Biochemist: The target is an FAD-dependent oxidoreductase from Alphaproteobacteria.

Target sequence: MSNRIVIVGGGYAGAELAKSLETKAEVTLVEQRSHFVHSAAMIRALVTPELMDRAMIPYDKLLKRGTVVQATVASVDETGVTLSDNSRIEADYVVLATGSDNATPFKPKGADVAGLREDVLRINGQLKAAKT

Starting minibinder: QFYFLLEKPIPKNPKEAYDYAKEYVKKNSPLPPPYFIFFIYILSKSGKYIPAPFFPVPEDPDEDDEELEEKIRKALDELVKLAKEDLEELMDNQ

Co-folded model of the target and the binder:
Amino acid sequence: MSNRIVIVGGGYAGAELAKSLETKAEVTLVEQRSHFVHSAAMIRALVTPELMDRAMIPYDKLLKRGTVVQATVASVDETGVTLSDNSRIEADYVVLATGSDNATPFKPKGADVAGLREDVLRINGQLKAAKT
Amino acid sequence: QFYFLLEKPIPKNPKEAYDYAKEYVKKNSPLPPPYFIFFIYILSKSGKYIPAPFFPVPEDPDEDDEELEEKIRKALDELVKLAKEDLEELMDNQ
């Protein structure tokens, strides 16, 4: 019987862990955003917005065998996670990989491509205005 | 190496997990703020948790954004490696 692993947070660490383990276990990655954001490419896109499509990868293309669930986690325990809609995902191991909380004032926060694009354009305008 | 083992009870949600990590780093980090806090918690059905290490990464105001991103990526790769090793050990001991 294969082990079930639920990974909460699809940032760099969670995504890399899910990709590394999906061949060894039943991996479910829970992430609220629709797209994985490459941090280095997104930094370039803040200055040069034409690059933003290269900074975003759909989560439904992230894993070969594992499952990505687009949702917000309300609670966790040793047997699984409860989502904000009160549904339950059961697991043998629950991994919390939510990443850094050191916010910069110019960080895109959109949940999907349209929201991320809007944030990039707004922040780019703010950066240009600050130079004047 | 800047990783920390947490002694707190099992967190009930991702925010509580982050708050535990943030308090621990504030009290125990040899480095002054600002820094980035990364963490991985592993919870198991045996009723125990194995806190994964995390890395406070100091922000250097003289670094450009690409240098900072590379530094963060390297710290995250190390964190992922340690978490993967811990998970594999847990699964092998079942």

All structures and binding outcomes here are computed predictions, not experimental measurements.

What does the binder mutation Phe39Gln do?

Structural biologist: Phe39, on a binder strand, rests against the target's Thr98. Predicted affinity falls sharply. Glutamine makes backbone hydrogen bonds with Thr98, but binder residues 14, 36 and 43 each lose a contact. The ring's packing probably matters more than the added bonds.

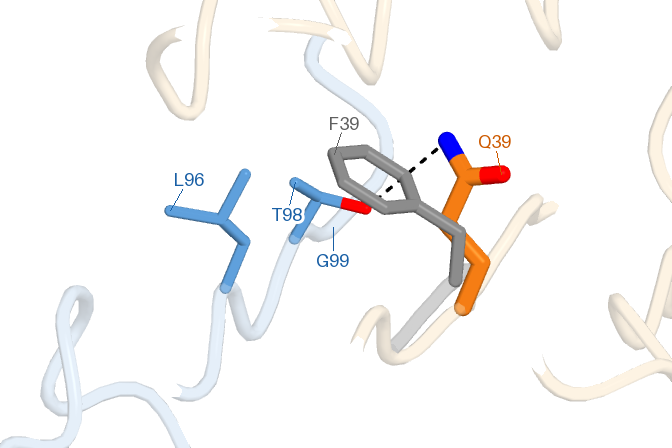
Phe39Gln near target Leu96, Thr98 and Gly99, with the old side chain gray, the new one orange and target residues blue. Dashes in these pictures mark polar contacts in a single prediction; the text counts only contacts that most of the models share.

Biochemist: What about Glu66Trp with Val80Tyr?

Structural biologist: On the binder's second helix, Glu66 grazes target Arg44, while Val80 sits against target Ala13, Glu16 and Leu17. The pair is predicted to be severely damaging, and no reliable binding arrangement emerges. Tyrosine may be too large for valine's place between the helices, though tryptophan could also be responsible.

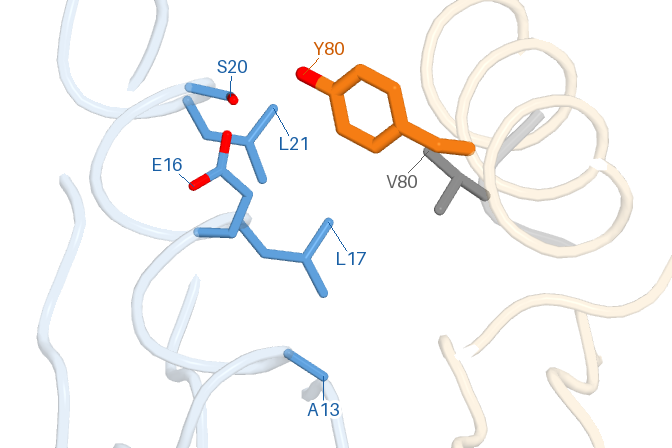
Val80Tyr beside target Ala13, Glu16, Leu17, Ser20 and Leu21.

Biochemist: And Leu76Phe with Glu88Pro?

Structural biologist: In that same helix, Leu76 touches target Tyr12 and Glu88 forms a salt bridge with target Lys24. This candidate is predicted to destabilize the complex greatly, leaving its placement uncertain. Proline removes the charge and tends to break helices, but phenylalanine's effect cannot be separated out.

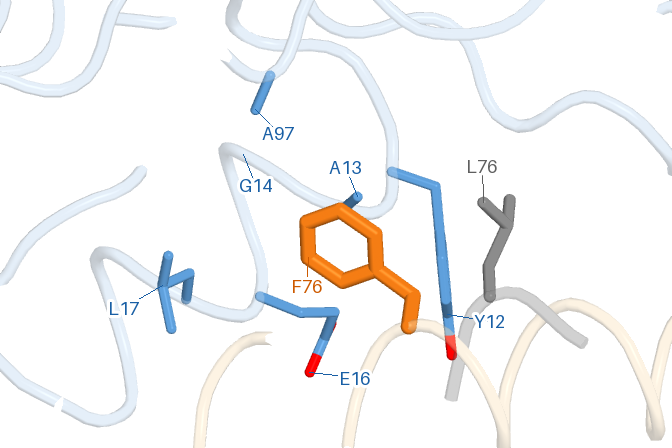
Leu76Phe overlaid on the parent's pose, near target Tyr12, Ala13 and Leu17.

Biochemist: Suppose we combine Leu43Ile and Leu76Gln?

Structural biologist: Binder Leu43 pairs its backbone with the target's strand at Val94 and touches Val76, Asp77 and Val94; Leu76 meets target Tyr12. Predicted affinity rises, and this becomes the parent sequence. Isoleucine keeps the pairing and contacts target Glu78, Val94 and Leu96, while glutamine still meets Tyr12. Isoleucine's branched shape suits strands, which may help, but either mutation could supply the gain.

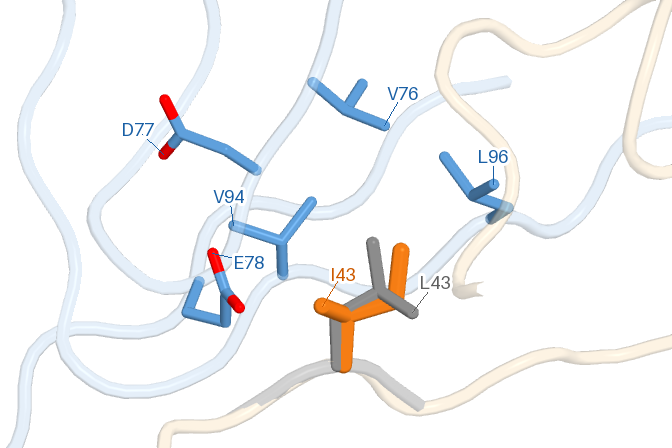
Leu43Ile among target Val76, Asp77, Glu78, Val94 and Leu96.

Biochemist: How do Ile40Met and Ile43Met fare together?

Structural biologist: Binder Ile40 lightly brushes target Ala13 and residues 95 to 97, while binder Ile43 pairs with target Val94. The prediction is a steep loss of affinity. The binder shifts, and neither methionine holds a consistent contact. Two flexible side chains may brace the strand less well than isoleucines.

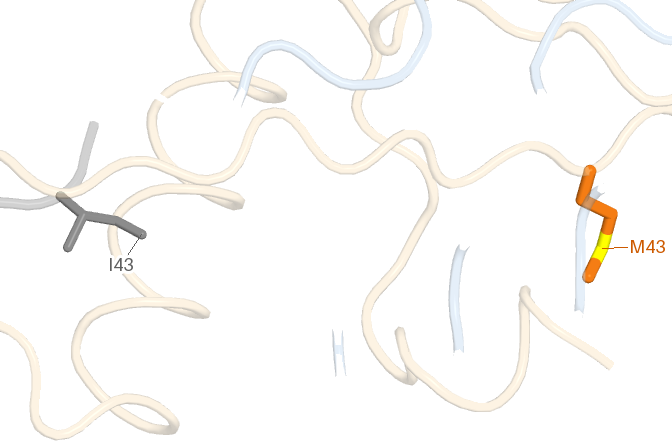
Ile43Met with the parent overlaid on the new pose and no target residue close enough to draw.

Biochemist: What happens with Lys12Leu and Gln94Ile?

Structural biologist: Binder Lys12, in a loop, makes a backbone hydrogen bond with target Val76, and the terminal Gln94 hydrogen-bonds to target Tyr93. Together the mutations are predicted to be damaging. Leucine preserves the backbone bond, whereas isoleucine touches Tyr93 without bonding to it. That lost polar link is a plausible cause.

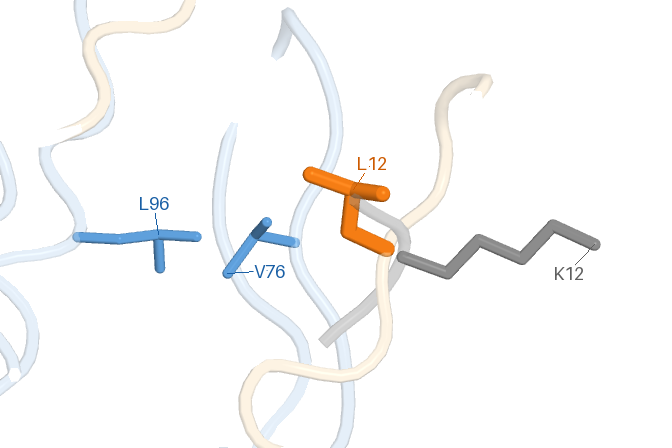
Lys12Leu near target Val76 and Leu96.

Biochemist: And Lys84Tyr alone?

Structural biologist: The binder's helical Lys84 lies against target Ser20, near the like charge of target Lys24. Tyrosine is predicted to be tolerated, with essentially no change, so the parent sequence stays. It contacts target Leu17, Ser20, Leu21 and Lys24, hydrogen-bonding to the last. Why this brings no gain is unclear from the contacts.

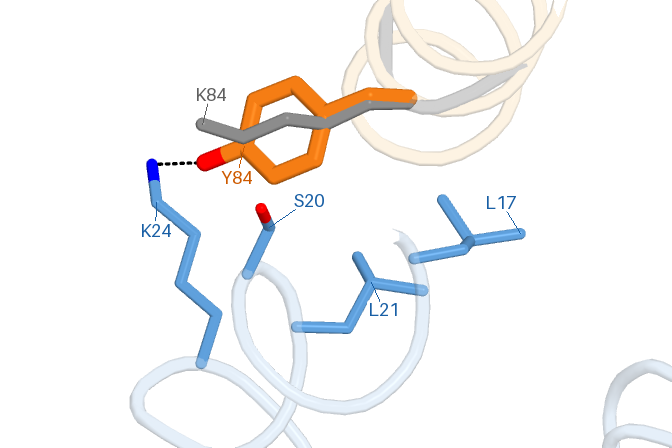
Lys84Tyr facing target Leu17, Ser20, Leu21 and Lys24.

Biochemist: What about Asn13Gly with Lys84Glu?

Structural biologist: Binder Asn13, in a loop, skims target residues 74 to 76 and Leu96; Lys84 again lies by target Ser20 and Lys24. Predicted affinity drops heavily. Glutamate gains a hydrogen bond to Ser20 and a salt bridge with Lys24, yet binder Phe39 and Glu69 each lose a contact. Glycine may loosen the loop, although neither mutation appears alone.

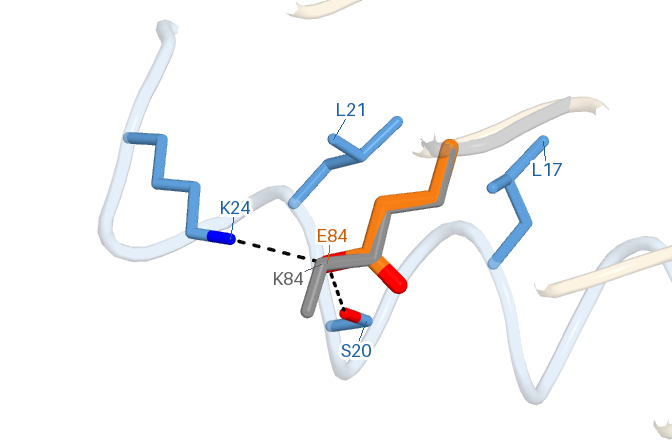
Lys84Glu alongside target Leu17, Ser20, Leu21 and Lys24.

Biochemist: What does Phe54Ala do?

Structural biologist: Phe54, on another binder strand, has no consistent contact with the target. The mutation is predicted to stabilize the complex and is carried into the parent sequence. Alanine makes no steady contact either, but binder Ile43 now reaches target Val76 and Lys84 hydrogen-bonds to target Ser20, while Phe39 leaves target Leu96. The benefit seems indirect, perhaps from how the binder's own fold settles.

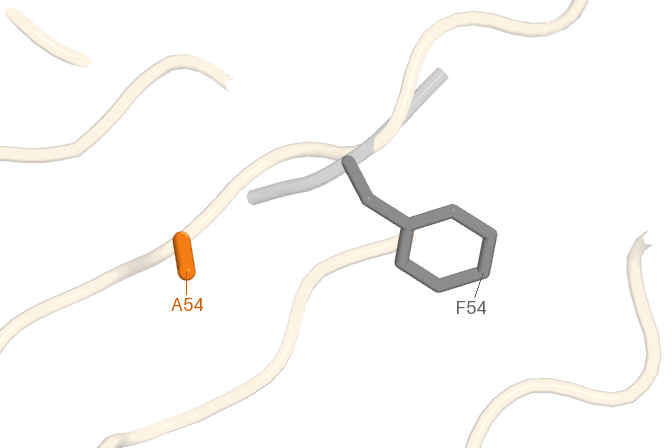
Phe54Ala with the parent overlaid on the new pose and no target residue near enough to show.

Biochemist: And Phe39Pro?

Structural biologist: Binder Phe39 still leans on target Thr98. Proline is predicted to destabilize the complex. It only grazes target Leu96, and the binder's Ile40 loses target Ala97. As with glutamine, the missing ring may be the cost, and proline also fits strands poorly.

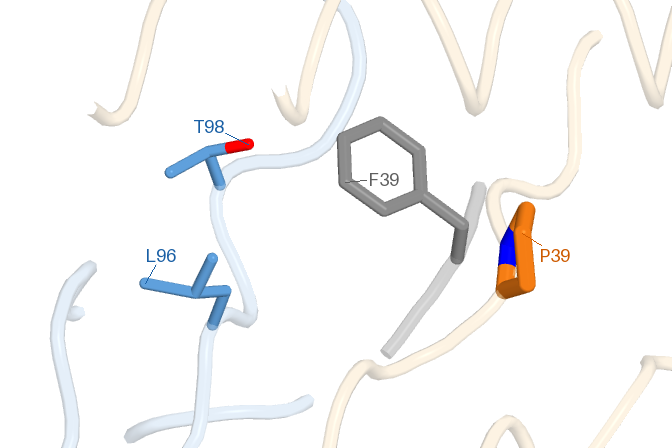
Phe39Pro next to target Leu96 and Thr98.

Biochemist: How about Pro14Arg with Ile43Met?

Structural biologist: Pro14, in the binder's first helix, touches target Val73; binder Ile43 contacts target Val76, Glu78 and Val94. Predicted affinity falls. Arginine reaches target Val8, Gly9 and Leu96, and methionine adds Leu96, while binder Tyr41 stops packing against it. The longer side chains may displace useful contacts.

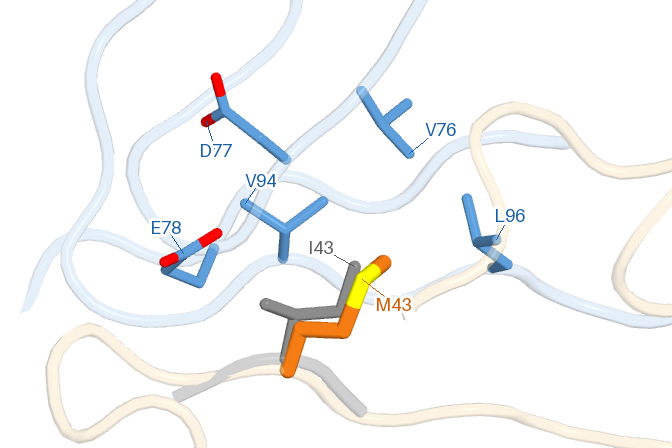
Ile43Met amid target Val76, Asp77, Glu78, Val94 and Leu96.

Biochemist: And Ile43Met with Lys84Tyr?

Structural biologist: Binder Ile43 has those same neighbors, and Lys84 hydrogen-bonds to target Ser20. The combination is predicted to be damaging. Both replacements touch more target residues, but the Ser20 bond disappears, as does binder Lys45's backbone bond with target Asp92. Since tyrosine was neutral in an earlier parent, methionine is the likelier cause.

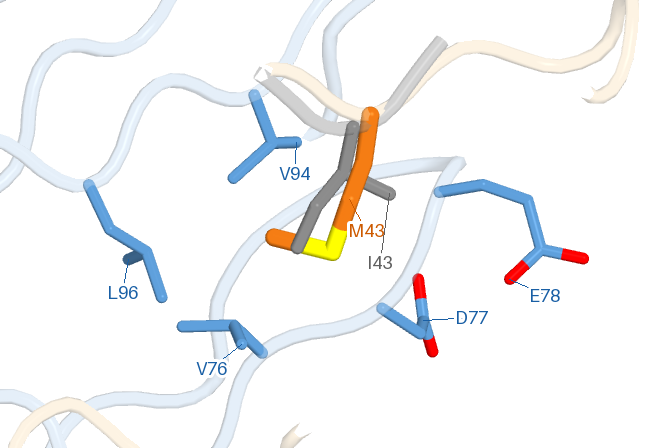
Ile43Met with target Val76, Asp77, Glu78, Val94 and Leu96 around it.

Biochemist: What about Ile43Trp by itself?

Structural biologist: Binder Ile43 nestles among target Val76, Glu78 and Val94. Here predicted affinity plunges. Tryptophan keeps the backbone pairing but packs only against target Leu96, and binder Lys12 loses its bond with target Val76. The large ring probably cannot fit, and pushes the neighboring loop aside.

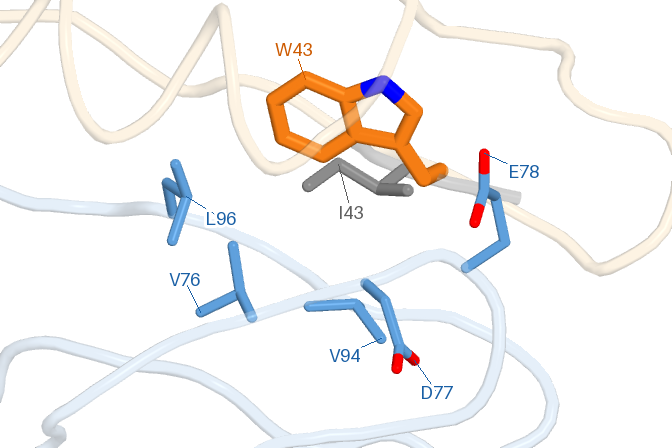
Ile43Trp near target Val76, Asp77, Glu78, Val94 and Leu96.

Biochemist: What follows from Glu69Tyr and Gln94Leu?

Structural biologist: The binder's helical Glu69 lies against the target's Ser39, Ala40 and Ile43, and Gln94 hydrogen-bonds to target Asn3 and Tyr93. This pair is predicted to destabilize the complex. Tyrosine trades Ser39 and Ala40 for target Pro105, while leucine finds no stable partner. Losing glutamine's hydrogen bonds may again contribute.

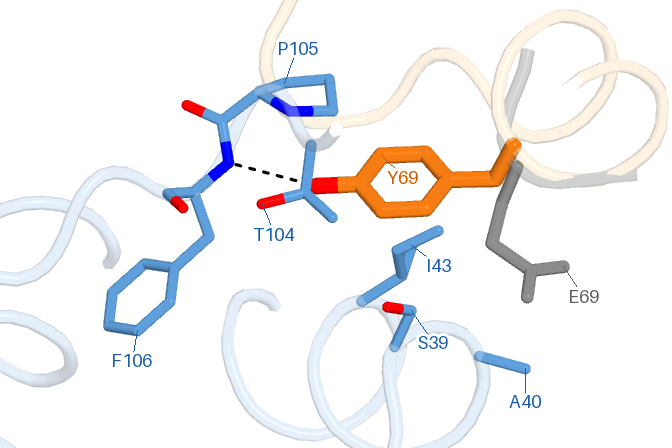
Glu69Tyr near target Ser39, Ala40, Ile43 and Pro105.

Biochemist: And Ser44Val with Lys45Glu?

Structural biologist: At the end of the binder's strand, Ser44 touches target Tyr93, and Lys45 makes a backbone bond and a salt bridge with target Asp92. A large fall in affinity is predicted. Valine keeps Tyr93, but glutamate loses Asp92 and only brushes target Glu78. Repulsion from these acidic residues is a likely reason, though valine may contribute.

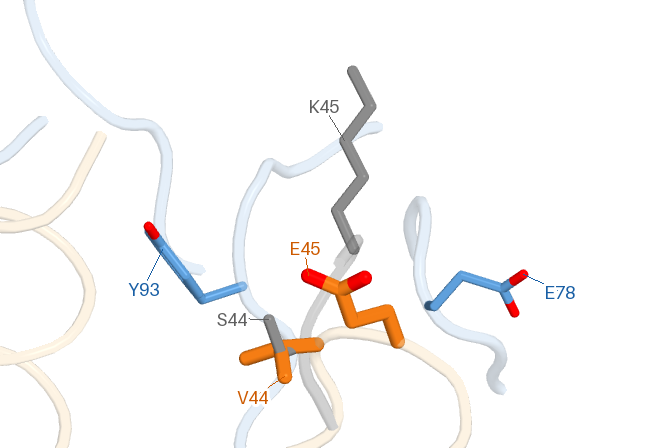
Ser44Val and Lys45Glu near target Glu78 and Tyr93, with the parent overlaid on the new pose.

Biochemist: What do Gln76Asp and Asp77Leu do?

Structural biologist: Both binder residues contact target Tyr12, and Asp77 hydrogen-bonds to it. The candidate is predicted to be strongly damaging. The new aspartate still touches Tyr12, but leucine merely skims target Glu16. The lost hydrogen bond may explain this, as may the new charge at position 76.

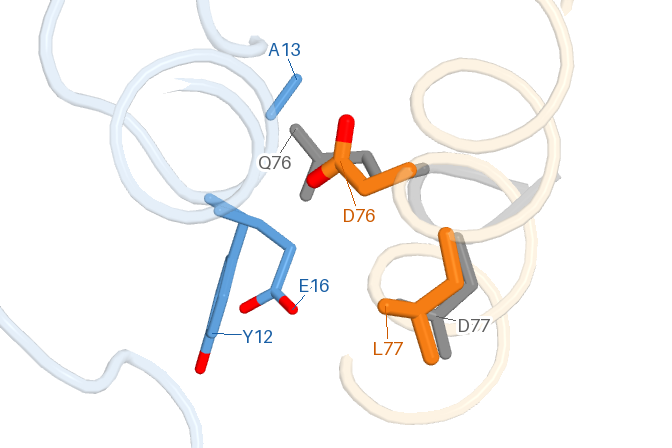
Gln76Asp and Asp77Leu beside target Tyr12, Ala13 and Glu16.

Biochemist: Which design comes out best overall?

Structural biologist: The one carrying Leu43Ile, Phe54Ala and Leu76Gln. Its predicted affinity is far above the starting design's, and its interface is modelled with confidence.

Final sequence: QFYFLLEKPIPKNPKEAYDYAKEYVKKNSPLPPPYFIFFIYIISKSGKYIPAPAFPVPEDPDEDDEELEEKIRKAQDELVKLAKEDLEELMDNQ

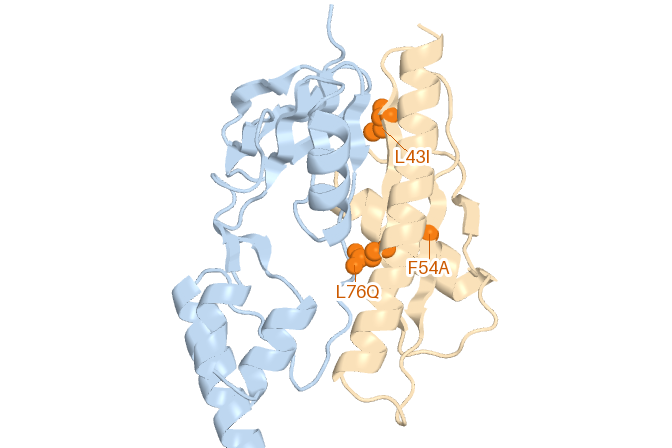
The final complex, with the target pale blue, the binder pale orange and side chains differing from the start as orange spheres.

Biochemist: So what does this target want from a binder?

Structural biologist: The predictions favor a strand that pairs with the target's backbone at Val94, Leu96 and Ser100, with a helix lying along target Tyr12 to Lys24. On the binder's strand, they favor phenylalanine at 39 and a compact, branched hydrophobic residue at 43, followed by a positive charge at 45 facing target Asp92. Away from the interface, alanine at 54 is preferred to phenylalanine.

Less certainly, because these changed only in pairs, they favor an uncharged glutamine at binder position 76, aspartate at 77 to bond with target Tyr12, a small hydrophobic residue at 80, glutamate at 88 for target Lys24, and a hydrogen-bonding residue at 94. Binder position 84 accepts lysine or tyrosine.

They argue against tryptophan and probably methionine at binder position 43, an acid at 45, and proline within the binding strand or helix. Extra contacts alone do not raise predicted affinity, so the predictions favor preserving the strand pairing and the packing around it.